The target is the ribonuclease P protein component from the Parcubacteria group.

Target sequence: MALPKKNRLSLKKDIDNVFKRGGTVKGSSLFIKLIDNGGSCSRFAFILPAKHISLATERNRVKRIFSEEIIKNQRLLNRGYDVVISVFKKIDKSRFVFLAQELIETMARIEAIKK

Starting minibinder: HSEEEEGGPFPDNLDFDEMSEADLAAFGRIILSAYAQALAEHKPASARYLRLRRAMREDPGSRAVVEELFDSFLEFLAEADEQ

Every structure and outcome here reflects how a prediction model sees the interface, and none was measured in a lab.

## Mutant 1

With D17L, S33P and D71P, the design ranks far worse than the start, which remains the current lead. The replacements remove salt bridges to target R59 and K51 and a hydrogen bond to target K20. Both prolines fall within helices and may distort them, but the model cannot place this mutant reliably, so its contacts are unknown.

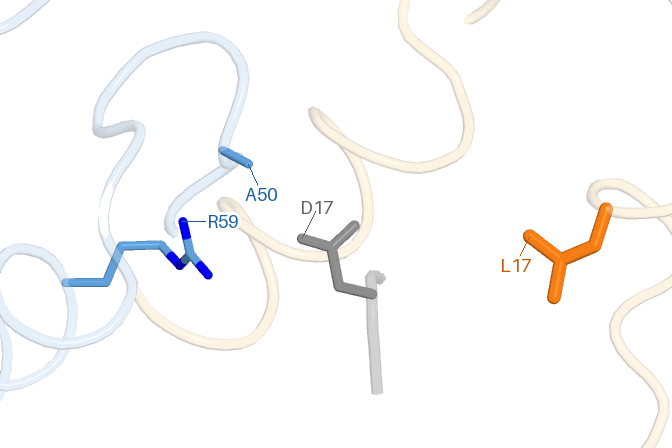
D17L laid onto the earlier pose near target A50 and R59, with the old side chain gray, the new one orange and target residues blue. The close-ups each come from a single predicted structure, whose polar contacts are dashed; the description keeps to bonds found in a majority of the models.

## Mutant 2

E6L and N13D give a better predicted binder, which becomes the current lead. Loop residue N13 hydrogen-bonds to target K63, whereas D13 also packs against that lysine and pairs with its charge. L6 only grazes the target, so the salt bridge is a plausible explanation, though neither replacement is tested alone.

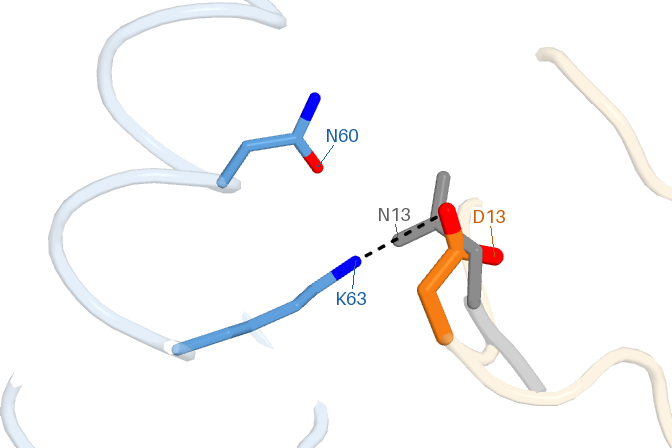
N13D beside target N60 and K63.

## Mutant 3

Predicted affinity increases with P9E and A78I, and both are kept. In helix 3, A78 offers only a backbone hydrogen bond to target K26, while the larger I78 packs against target K26, F31 and F88. E9 still rests on target S10 and L11 but loses the backbone hydrogen bond to K12, and binder L6 now meets target D16. Covering the aromatic patch may help, but the effects cannot be separated.

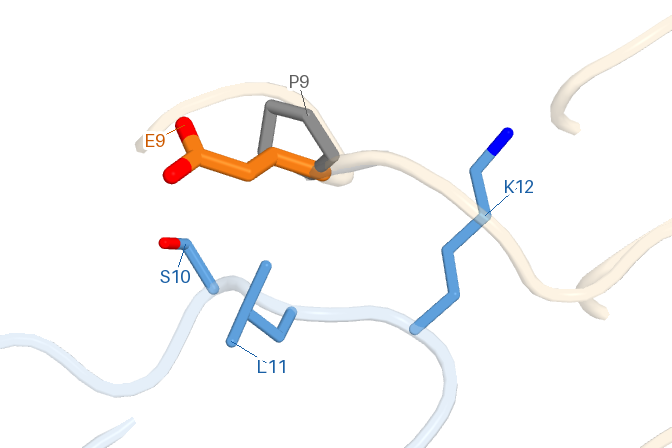
P9E beside target S10, L11 and K12.

## Mutant 4

The L14I, D71A mutant ranks worse and is dropped. Either side chain at loop position 14 contacts target I47. In helix 3, A71 still touches target K51 but cannot form the salt bridge, a loss that may outweigh new packing between binder F16 and target P49.

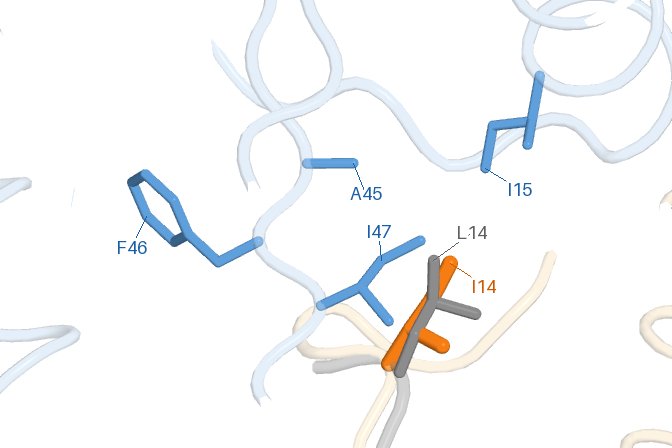
L14I among target I15, A45, F46 and I47.

## Mutant 5

E79A and D81E leave the ranking about level, so the current lead stays. Both sit in helix 3, where position 79 has no lasting target contact and position 81 only brushes the target's strand around T24, before and after.

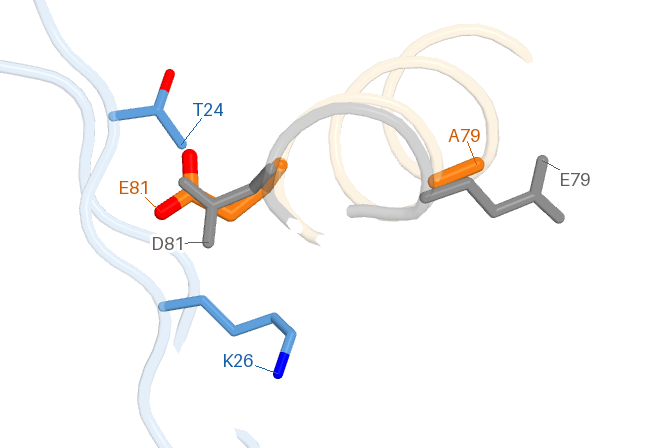
D81E and E79A, with target T24 and K26.

## Mutant 6

Combining S2P, D12A and R53A makes a poorer predicted binder, which is set aside. Alanine at loop position 12 gives up the salt bridge to target R8. That is the visible interface loss, although positions 2 and 53, which make no stable target contact, could affect the binder's fold.

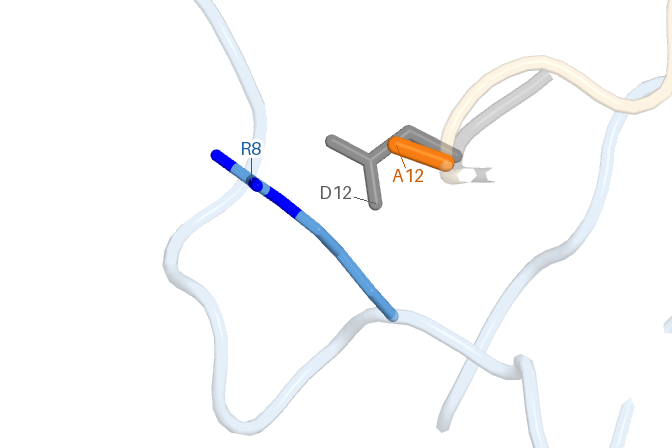
D12A near target R8.

## Mutant 7

I30N with I31W ranks far worse, and neither is kept. In the current lead, both helix 1 isoleucines lie against target F19, and I30 also meets target D16. A polar asparagine and a bulky tryptophan probably fit this greasy spot badly, but there is no trustworthy pose to check.

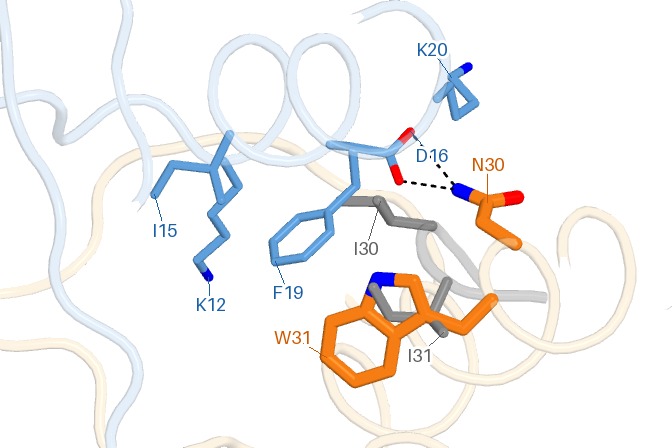
I30N and I31W, with target I15, D16, F19 and K20.

## Mutant 8

The mutant carrying D13L, F27M and F70Q is predicted to bind more weakly and is discarded. L13 trades the salt bridge to target K63 for wider packing, and M27 keeps target F19 but loses I47. Q70 hydrogen-bonds to target S86 while leaving F19 and P49. New hydrogen bonds elsewhere apparently fail to offset the lost charge pairing and aromatic packing.

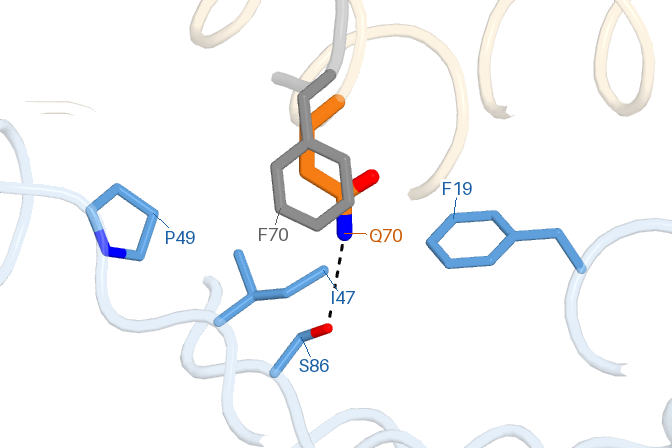
F70Q among target F19, I47, P49 and S86.

## Mutant 9

Predicted affinity decreases with F73T and E82Q, so the current lead holds. Both thin out helix 3's contacts: the small threonine no longer reaches target F19, and neutral glutamine cannot form the salt bridge to target K26. Binder F27 also slips off target F19.

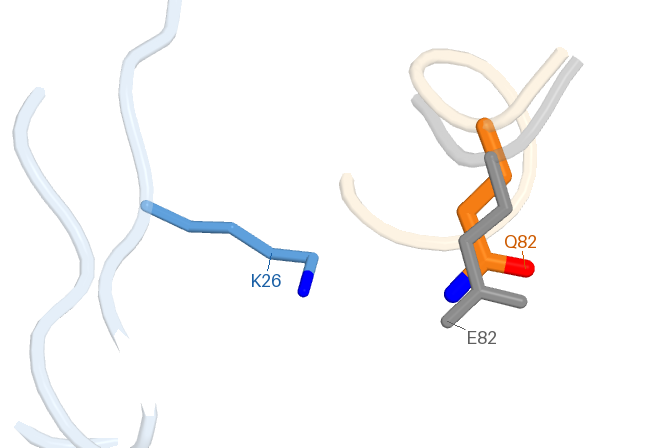
E82Q near target K26.

## Mutant 10

L6E, E9Y and Q37E together rank about the same and are not adopted. Position 6 loses its packing against target K12 and D16, while Y9 lies on target S10 and L11 as E9 does. E37 exchanges a hydrogen bond to target K20's backbone for packing there and a salt bridge to target R21. Gains and losses may cancel.

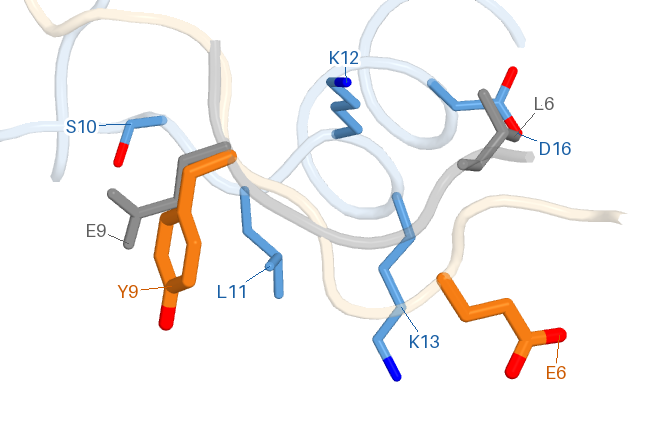
E9Y and L6E, with target S10, L11, K12, K13 and D16.

## Mutant 11

With A34M and D81Y, the design is less likely to bind, by the model, and is dropped. A34 tucks against target F19 and K20, but M34 keeps only F19. Binder S33 and Q37 lose their hydrogen bonds to target K20, and binder F27 leaves target F19, suggesting that methionine crowds helix 1. Y81 does gain packing against target K26.

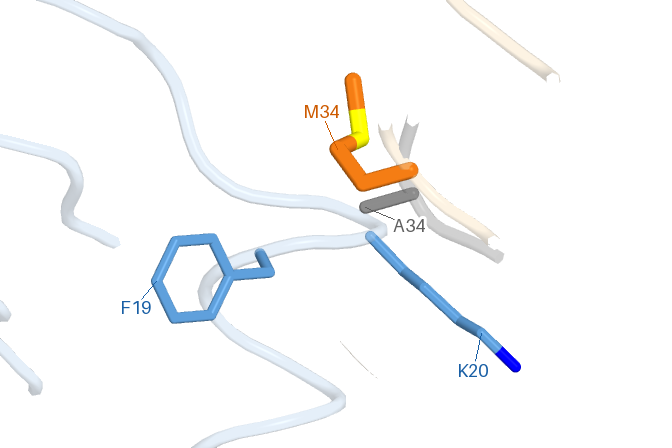
A34M beside target F19 and K20.

## Mutant 12

Predicted affinity is essentially unchanged by D15Q and F27I, and neither is carried forward. Q15 replaces the salt bridge to target R59 with hydrogen bonds to R59 and N60, while I27 only skims the hydrophobic patch that F27 covers. A new backbone hydrogen bond between binder L6 and target K13 may help compensate.

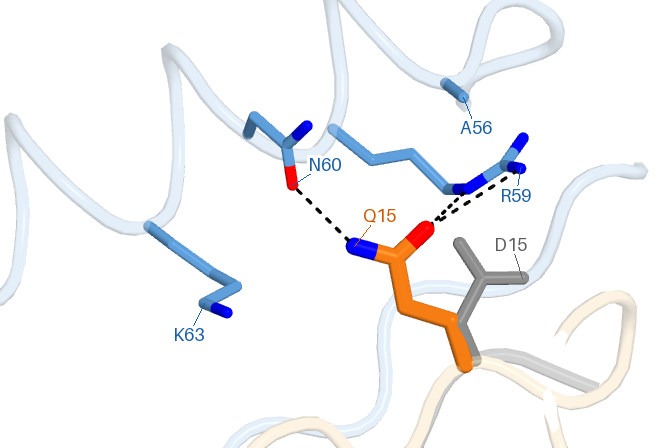
D15Q near target A56, R59, N60 and K63.

## Mutant 13

G7E plus K43S ranks worse, leaving the current lead in place. Loop position 7 hardly meets target K12 with either residue, and loop position 43 has no consistent partner on the target. The contacts do not explain this result.

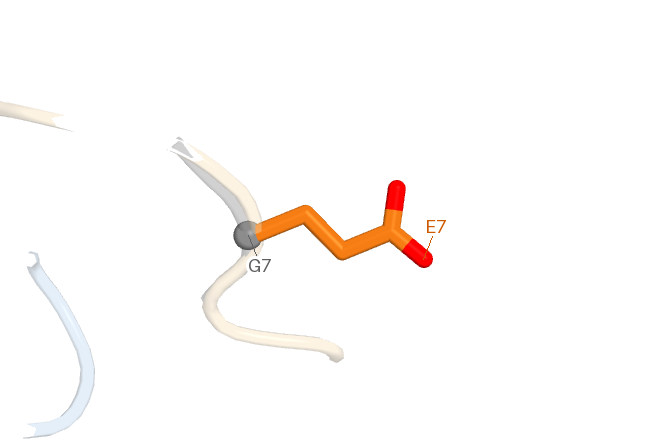
G7E, with no target residue close enough to draw.

## Mutant 14

L6Y and A34G yield a poorer predicted binder and are not kept. Y6 loses leucine's packing against target K12 and D16. G34 lacks the methyl group that meets target F19 and K20, and binder F27 again leaves target F19. Glycine may also loosen helix 1.

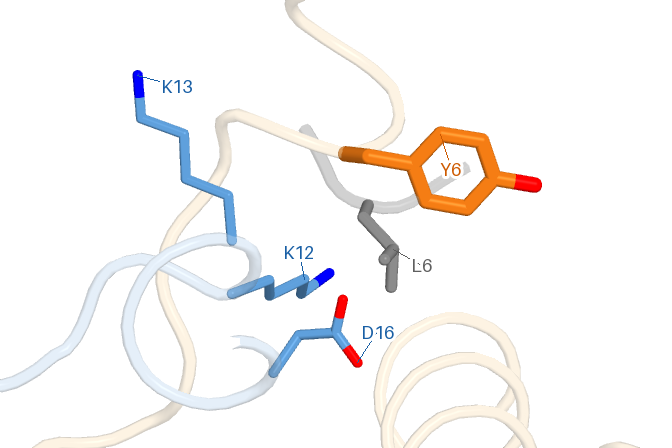
L6Y near target K12, K13 and D16.

## Mutant 15

After L6D, E9N and L77M, the design ranks about level with the current lead, which stays. D6 gives up packing, N9 adds hydrogen bonds to target S10 and L11, and M77 covers target F31 as leucine does. Binder E75 also pairs with target K51, without a net benefit.

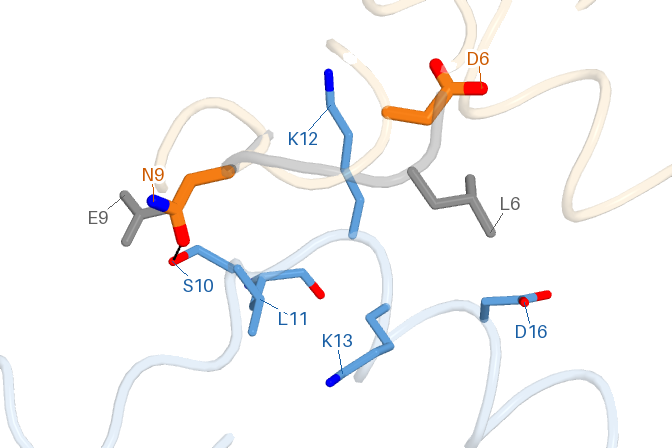
E9N and L6D, with target S10, L11, K12, K13 and D16.

## Mutant 16

The E5D, Q37M, D81E mutant is predicted to bind more tightly and becomes the current lead. M37 packs against target K20 instead of hydrogen-bonding to its backbone, the longer E81 settles on target T24, and position 5 stays unengaged. Methionine suits lysine's hydrocarbon stem, and mutant 5 shows no gain with D81E, so Q37M is a plausible contributor, though it is not isolated.

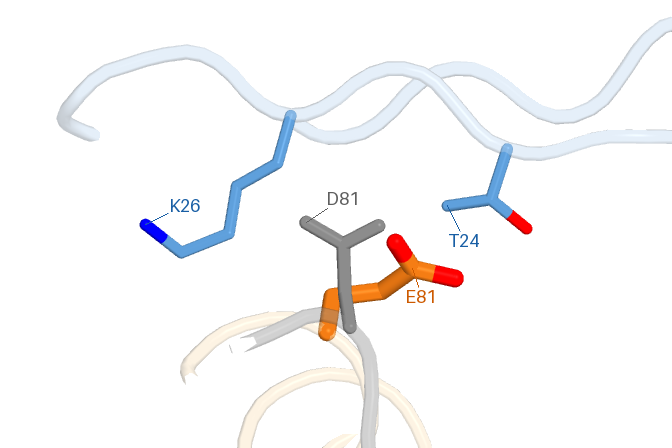
D81E beside target T24 and K26.

## Mutant 17

Y35W together with A45R ranks worse and is dropped. Neither position holds a target contact before or after, and binder L14 even gains packing against target A45. The contacts leave the decline unexplained.

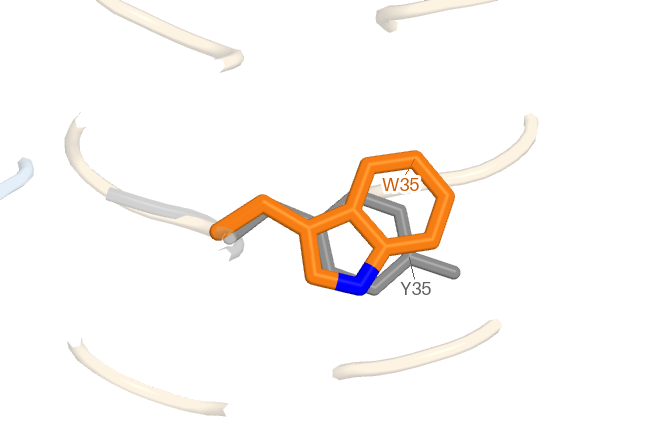
Y35W, with no target residue near enough to show.

## Mutant 18

G7E and K43G make little difference to predicted affinity, and the current lead stands. Position 7 still just grazes target K12, and position 43 remains unengaged. Since mutant 13 shares G7E, its decline may involve serine at 43, although the two have different parents.

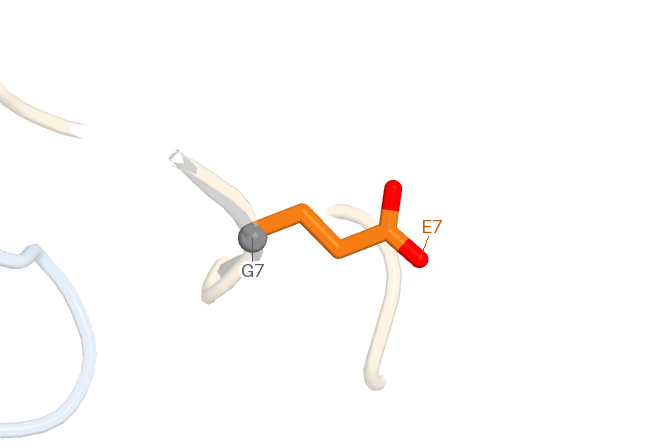
G7E, with no target residue within drawing range.

## Mutant 19

With G8E, I30V and I78M, predicted affinity decreases, and the replacements are discarded. E8 retains the backbone hydrogen bond to target K12, V30 still meets target D16 and F19, and M78 covers the same patch as I78. The unchanged partners offer no explanation, though loop strain or looser packing is possible.

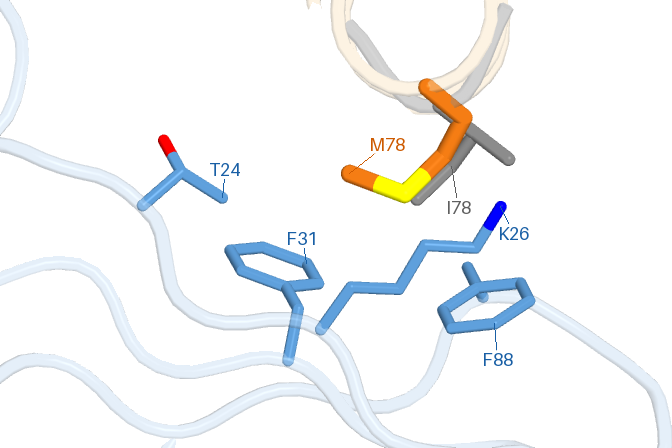
I78M among target T24, K26, F31 and F88.

## The final design

Mutant 16 is the best overall. It carries E5D, E6L, P9E, N13D, Q37M, A78I and D81E, ranks far better than the start, and has a confidently predicted interface.

Final sequence: HSEEDLGGEFPDDLDFDEMSEADLAAFGRIILSAYAMALAEHKPASARYLRLRRAMREDPGSRAVVEELFDSFLEFLIEAEEQ

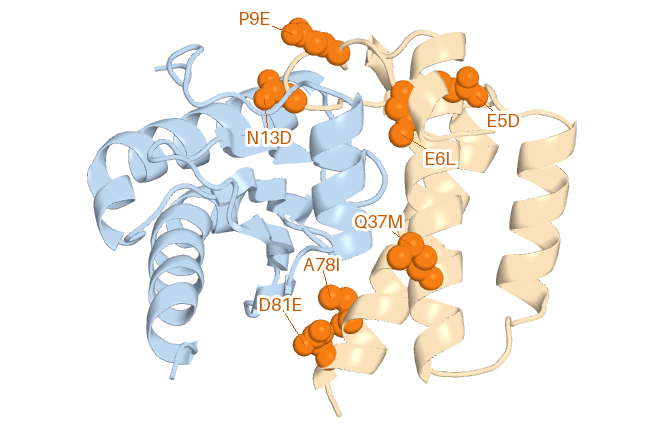
The final complex, with the target pale blue, the binder pale orange and side chains that differ from the start as orange spheres.

The predictions favor a hydrophobic center around target F19 and I47, supplied by binder L14, F16, F27, I30, I31, A34, F70 and F73. Alanine seems the best fit of those tried at 34, while 27 tolerates isoleucine in one combination. Binder L74, L77 and I78 extend this surface over target F31, and M37 lies against target K20.

Around that center, the model favors acidic side chains facing the target's positive charges: binder D12 with target R8, D13 with K63, D15 and D17 with R59, D23 with K12, D71 with K51, and E82 with K26. Position 15 appears to accept a hydrogen-bonding glutamine too. Binder G8 and F10 hold target K12 and S10 through the backbone, while nearby positions 6 and 9 accept varied side chains.

Because every mutant combines replacements, these preferences are inferences. On that basis, the predictions favor avoiding proline in the interface helices, polar or oversized residues against target F19, and swaps that leave a target lysine or arginine without a polar partner.